Editing a minibinder against ribonuclease P protein component 1

The target is ribonuclease P protein component 1, with the sequence: MTLTAQNLVRHELTGMEVEVVISKDPNKIGIKGVVVEESKNLLTIKTSKNETKIPKKECVFRFKLGGQKIDINGEKLVGRPEDRIKR

The starting binder is: DVPDDTEEAARFLRRALRRLSALERRALRRRVEEFVREVEAGPGSPEPRLLLLGDVPFAIEERDGGPYVLAEVDGRRYRVSADRNLRLLREQ

This is the structural model for those sequences.
Amino acid sequence: MTLTAQNLVRHELTGMEVEVVISKDPNKIGIKGVVVEESKNLLTIKTSKNETKIPKKECVFRFKLGGQKIDINGEKLVGRPEDRIKR
Amino acid sequence: DVPDDTEEAARFLRRALRRLSALERRALRRRVEEFVREVEAGPGSPEPRLLLLGDVPFAIEERDGGPYVLAEVDGRRYRVSADRNLRLLREQ
């Protein structure tokens, strides 16, 4: 049941559907789109209106993976994919 | 597996919930409440929801006609009803 969420931590996030579901910055809550770029500390999310950069820390993200939705603390996603794979 | 909704399961869930940050507790509470509404509104079972929020994974699923929250550690799964989980979260 939880193996897909663990695999998400170890994979590139670009191309995935994502929503910010909780954030310390309430203006970030509800931002939804596709990850188009990822850095160590940021996700760039393309929404229907714009592209915005969202800090991985301080947010809980909901990713759509196949038919599942997975909520993950963005702190677990800090780092580039190649660095997360080594963990 | 530990039997559902026992005092043992509740004690484990309480410990797991205490390890969550305030932001993580809000995320879990919101998702549980959403899932309860989905179960009440829909004609079919919602898909299980997976959460990676603290030191152990959580899931929310429909079981025996009702919503449950589970946490898993070392291959053992601890389940309580969604209502019980929400009460435990309020205690935090």

All structures and binding outcomes here come from computation rather than experiment.

1. The first edit is Arg49Val, in the binder's first strand, where arginine only grazes target Lys69. Should it be made, recognition of the target is predicted to improve, and the variant becomes the current lead. Valine is just as marginal a partner for Lys69, so contacts do not explain the gain; its preference for strand conformations may contribute.

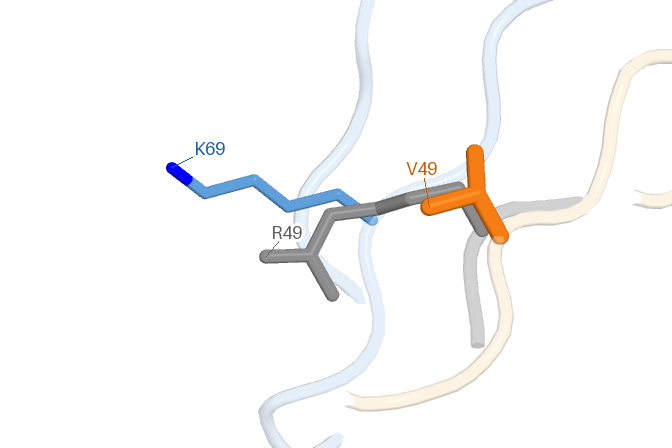
Arg49Val beside target Lys69, with the old side chain gray, the new one orange and the target blue. Dashes in these pictures mark polar contacts in a single prediction; some don't hold up in repeat predictions, and the text doesn't count them.

2. Leu53Phe alters a binder loop residue resting on target Val60, while Ala59Ile alters a second-strand residue with no lasting target contact. In their presence, modelled binding appears diminished. Phenylalanine reaches target Val60, Asp71, Ile72 and Asn73, and isoleucine makes no steady contact. Binder Arg30 trades its hydrogen bond to target Val21 for packing on Ile22. Added bulk may shift the fit, though either edit could be responsible.

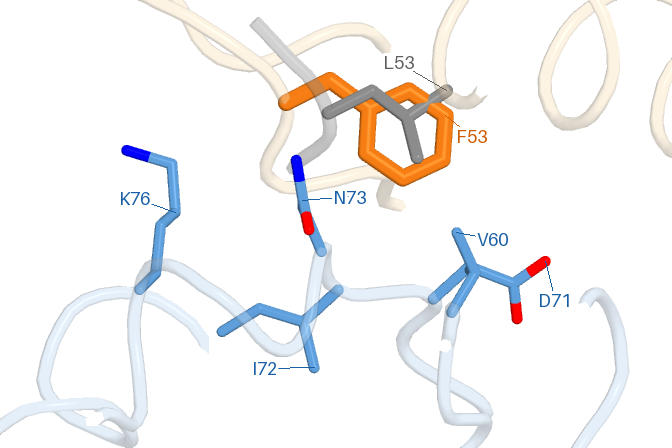
Leu53Phe with target Val60, Asp71, Ile72 and Asn73.

3. Ala27Ser adds a hydroxyl where the binder's second helix meets target Ile22 and Val60. The variant's affinity is estimated to be lower than that of the current lead. Serine keeps both contacts, suggesting that the cost lies in burying a polar group between hydrophobic side chains.

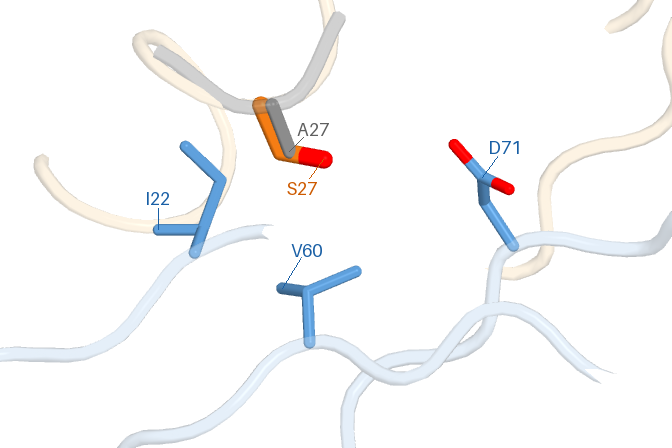
Ala27Ser with target Ile22, Val60 and Asp71.

4. Leu50Glu and Leu52Glu change the binder's first strand. Both leucines form backbone hydrogen bonds with target Asp71; Leu52 also pairs with target Asn73 and nestles against Ala5, Ile70, Ile72 and Lys76. Should both edits be made, recognition is expected to deteriorate sharply. No reliable bound arrangement emerges. Charge in the largely hydrophobic site around Leu52 is a plausible cause, but the edits are not separated.

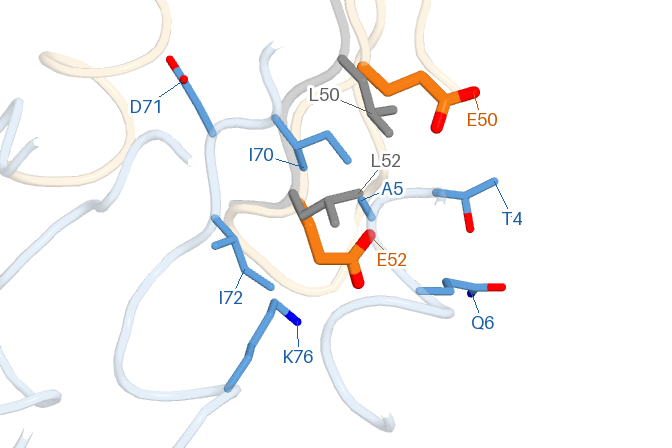
Leu50Glu and Leu52Glu near target Ala5, Ile70, Asp71, Ile72 and Lys76.

5. Arg30Ser shortens a second-helix residue that touches target Val21 and hydrogen-bonds to its backbone, while Val49Ile enlarges the residue skimming target Lys69. With both present, predicted binding appears weaker. Serine has no steady partner, and isoleucine still only skims Lys69. Lost contact or a less stable helix could explain this, although isoleucine may share the cost.

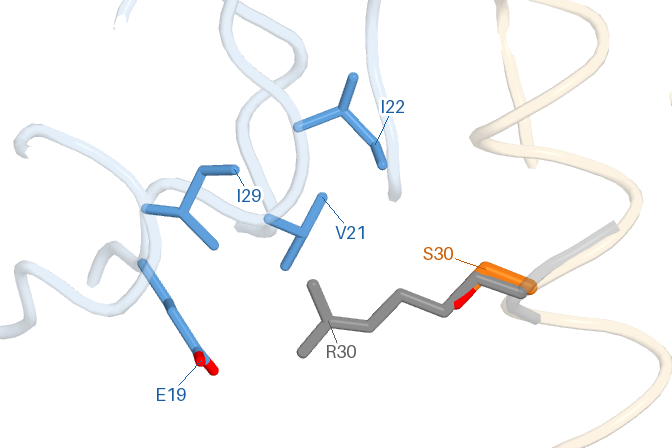
Arg30Ser with target Glu19, Val21, Ile22 and Ile29.

6. Pro57Phe replaces a binder loop proline that has no persistent target contact. The variant's affinity is estimated to be far below the current lead's. Phenylalanine meets target Ala5 and binder Leu50 gains target Gln68, but binder Leu23 and Leu53 lose target Ser23 and Val60, respectively. Proline's rigidity may help position the neighboring interface residues.

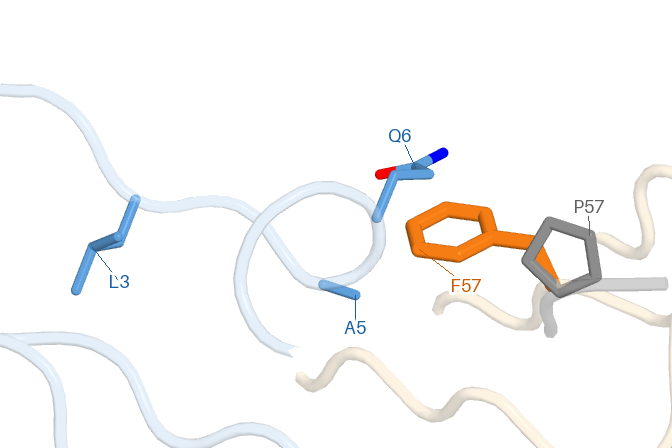
Pro57Phe with target Leu3, Ala5 and Gln6.

7. Ala27Met lengthens the binder side chain lying against target Ile22 and Val60, and Val49Met changes the one brushing target Lys69. Should the pair be introduced, recognition is predicted to worsen greatly. The binder cannot be placed with confidence. Methionine may overfill the space alanine occupies, though this round does not isolate it.

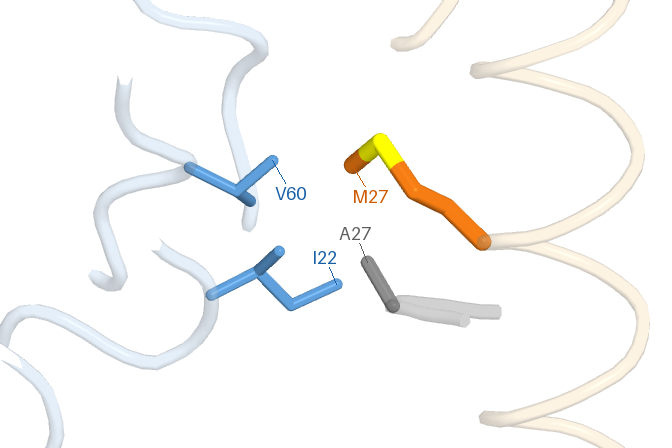
Ala27Met with target Ile22 and Val60.

8. Glu34Lys reverses the charge of a second-helix residue that forms a salt bridge with target Arg62. In its presence, computed binding appears greatly diminished. The bound geometry becomes uncertain. Attraction probably gives way to repulsion, particularly as binder Arg31 already holds a positive charge near Arg62.

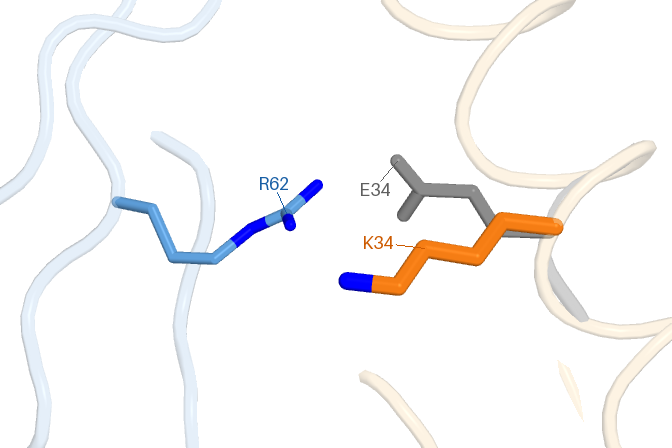
Glu34Lys, overlaid on the earlier design's pose, beside target Arg62.

9. Leu53Ser changes the binder loop's contact with target Val60, and Pro57Phe again replaces the proline that has no steady partner. Affinity is estimated to be lower than the current lead's. Serine lets go of Val60, while phenylalanine meets target Gln6. Backbone hydrogen bonds from binder Leu52 to target Asn73 and binder Gly54 to target Lys76 disappear, suggesting that the loop helps seat the adjoining strand.

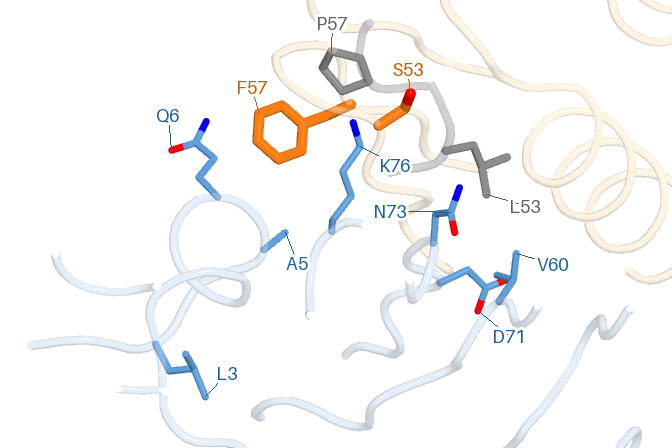
Leu53Ser and Pro57Phe near target Gln6, Val60, Asn73 and Lys76.

10. Leu52Arg replaces the binder leucine lodged among target Ala5, Ile70, Ile72 and Lys76. Glu72Trp accompanies it in the binder's third strand, where glutamate has no regular target contact. Should both be made, recognition is expected to deteriorate severely. No dependable complex is obtained. Arginine seems ill suited to a hydrophobic site bordered by lysine, although tryptophan's share is unknown.

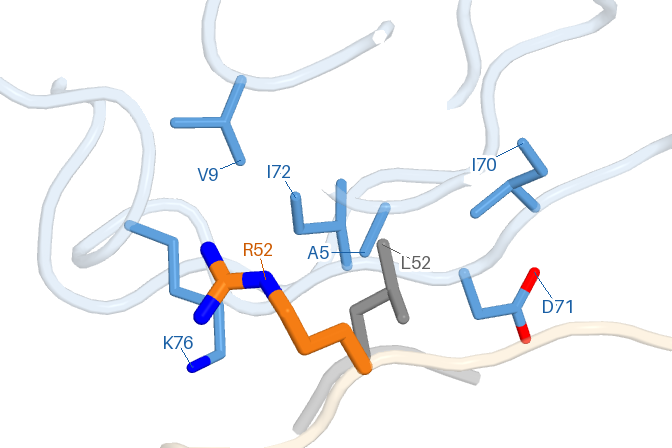
Leu52Arg, overlaid on the earlier design's pose, near target Ala5, Ile70, Ile72 and Lys76.

11. Arg30Asn changes the binder residue bonded to the backbone of target Val21, and Leu52Arg again replaces the leucine against target Ile70 and Ile72. In their presence, modelled binding appears much weaker. The binder's placement is again unresolved. Every variant with a charge at binder position 52 fares similarly, which points to a need for hydrophobic packing, though none tests it alone.

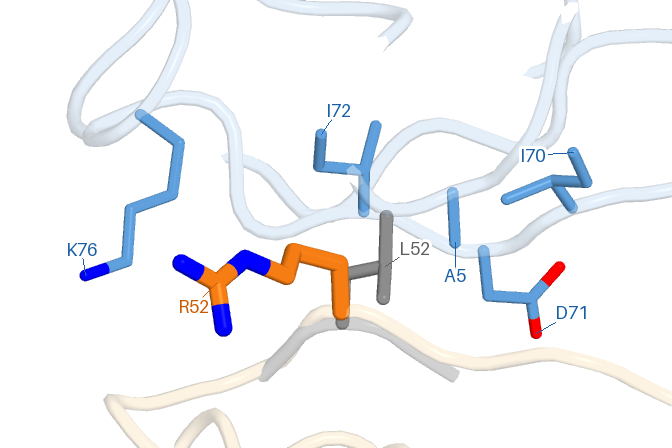
Leu52Arg with target Ala5, Ile70, Asp71, Ile72 and Lys76.

12. Leu23Ile and Arg30Gly both fall in the binder's second helix, where leucine spans target Ile22, Ser23, Glu58 and Val60 and arginine engages target Val21. The variant's estimated affinity is below the current lead's. Isoleucine packs only against target Ile22 and Lys24, and glycine holds no steady contact. Branching nearer the backbone may spoil the fit, while glycine may loosen the helix.

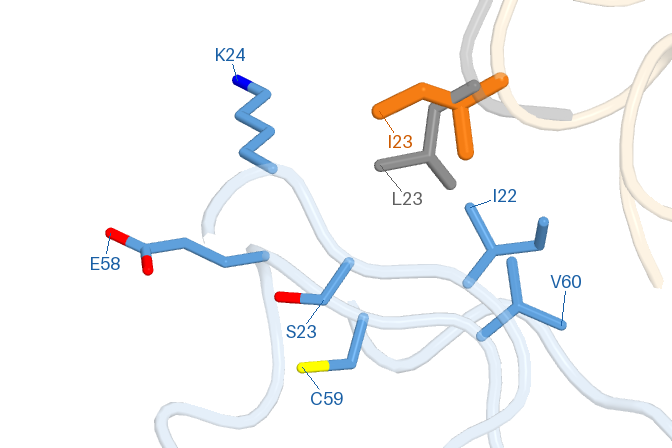
Leu23Ile with target Ile22, Ser23, Lys24, Glu58 and Val60.

13. Val49Gln replaces the binder valine grazing target Lys69, and Arg77Thr changes a fourth-strand residue with no stable target contact. Should these edits be made, recognition is predicted to decline. Glutamine now packs against Lys69, while threonine remains unengaged. Closer contact thus need not help; losing valine's strand preference or arginine's charge may outweigh it.

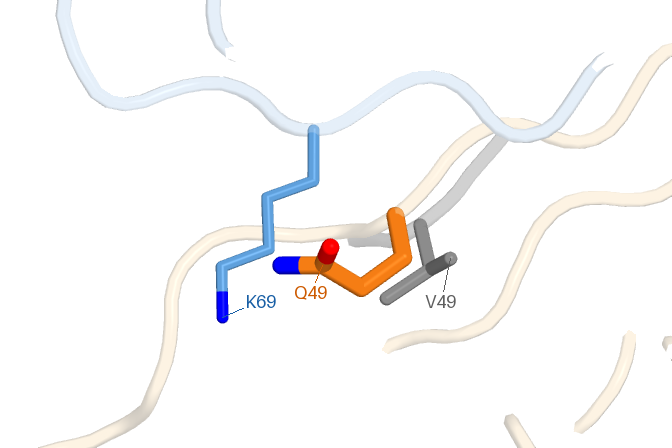
Val49Gln beside target Lys69.

14. Leu50Lys changes a first-strand residue whose backbone pairs with target Asp71. In its presence, predicted binding appears diminished. The pairing survives, so the contacts offer no explanation. One possibility is that extra positive charge is unwelcome beside a target strand carrying Lys69.

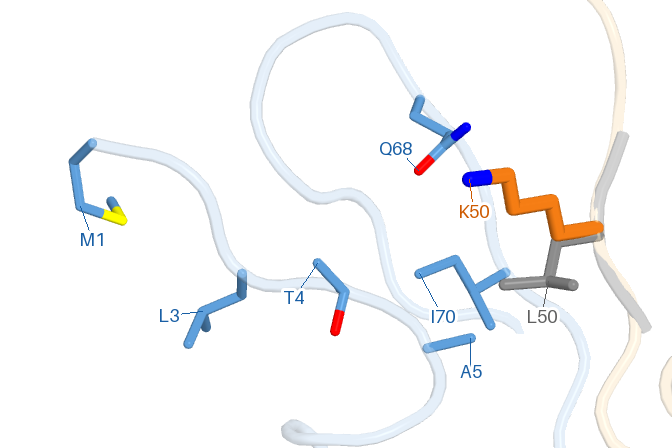
Leu50Lys near target Leu3, Ala5, Gln68 and Ile70.

15. Ala27Tyr puts an aromatic ring where the binder's alanine meets target Ile22 and Val60. The variant's affinity is estimated to be far lower than that of the current lead. No convincing bound structure results. Together with the serine and methionine variants, this suggests a tight space suited to a small, nonpolar side chain.

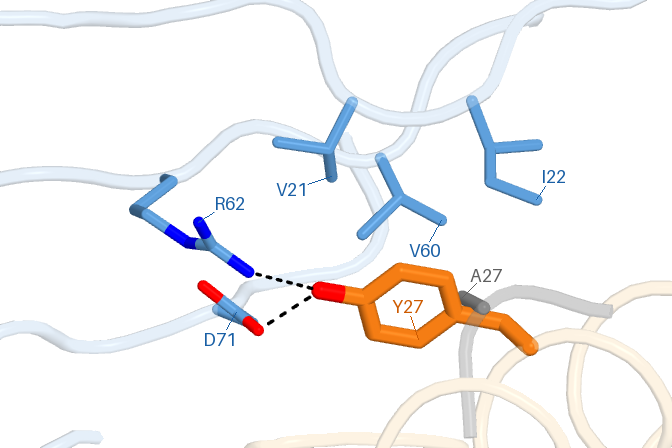
Ala27Tyr near target Ile22, Val60, Arg62 and Asp71.

16. Leu23Val shortens the binder leucine covering target Ile22, Ser23, Glu58 and Val60, and Glu72Tyr replaces the unengaged third-strand glutamate. Should both be made, recognition is expected to fall steeply. Valine scarcely reaches Ile22 and Val60, and binder Glu24 stops packing against target Asn73. Tyrosine meets target Met1, binder Leu52 gains target Gln6, and the binder's Leu53 backbone bonds to Asn73. These additions apparently fail to offset the thinner helix packing, although tyrosine could itself be disruptive.

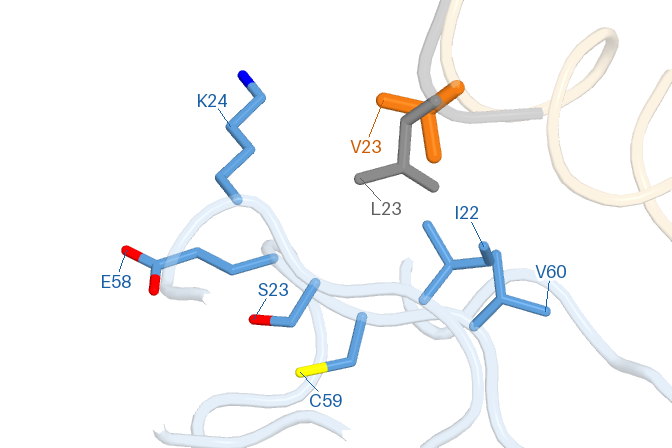
Leu23Val with target Ile22, Ser23, Glu58 and Val60.

17. Arg30His replaces the binder arginine bonded to target Val21, and Asp83Glu lengthens a third-helix residue with no lasting target contact. In their presence, modelled binding appears enhanced, and both join Arg49Val in the current lead. Histidine loses the Val21 bond and only brushes target Ile22 and Arg62, while glutamate gains no steady partner. The bond is therefore dispensable here, but contacts do not explain the gain. Less positive charge near Arg62 might help, though neither edit can be credited alone.

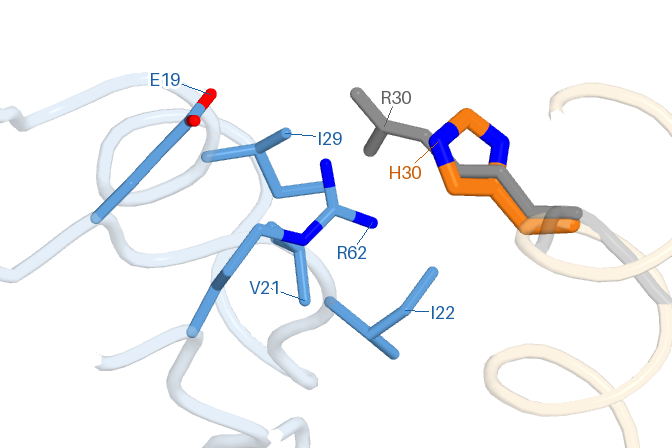
Arg30His with target Val21, Ile22, Ile29 and Arg62.

The best design carries Arg49Val, Arg30His and Asp83Glu. It is predicted to be far better than the starting binder, with a confidently modelled interface. Its sequence is: DVPDDTEEAARFLRRALRRLSALERRALRHRVEEFVREVEAGPGSPEPVLLLLGDVPFAIEERDGGPYVLAEVDGRRYRVSAERNLRLLREQ

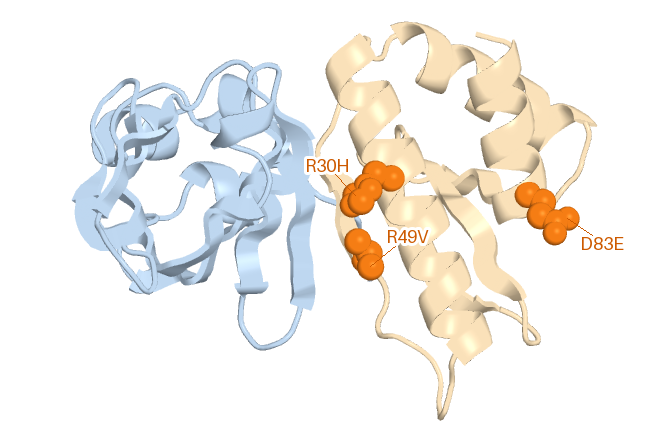
The final complex, with the target pale blue, the binder pale orange and side chains that differ from the start as orange spheres.

The predictions favor a binder that lays a helix across target Ile22 and Val60 and pairs a strand with the backbone of target Lys69, Asp71 and Asn73. On the binder's helix, they favor leucine's reach at position 23, a small nonpolar residue at 27 and a negative charge at 34 facing target Arg62. Binder Glu24 and Arg26 also contact target Asn73 and Ile22, respectively, but their alternatives are untested.

Along the binder's strand and loop, the preferred residues are valine at 49, leucine at 50, a hydrophobic leucine at 52 against target Ala5, Ile70 and Ile72, leucine at 53 against target Val60, and proline at 57. The evidence for positions 23, 52 and 53, and for histidine at 30, comes only from paired edits.

The predictions disfavor bulk or polarity at binder position 27, charge at 52, lysine at 34 or 50, and phenylalanine at 57. They give little reason to pursue extra peripheral contacts at the expense of the helix packing, strand pairing or salt bridge.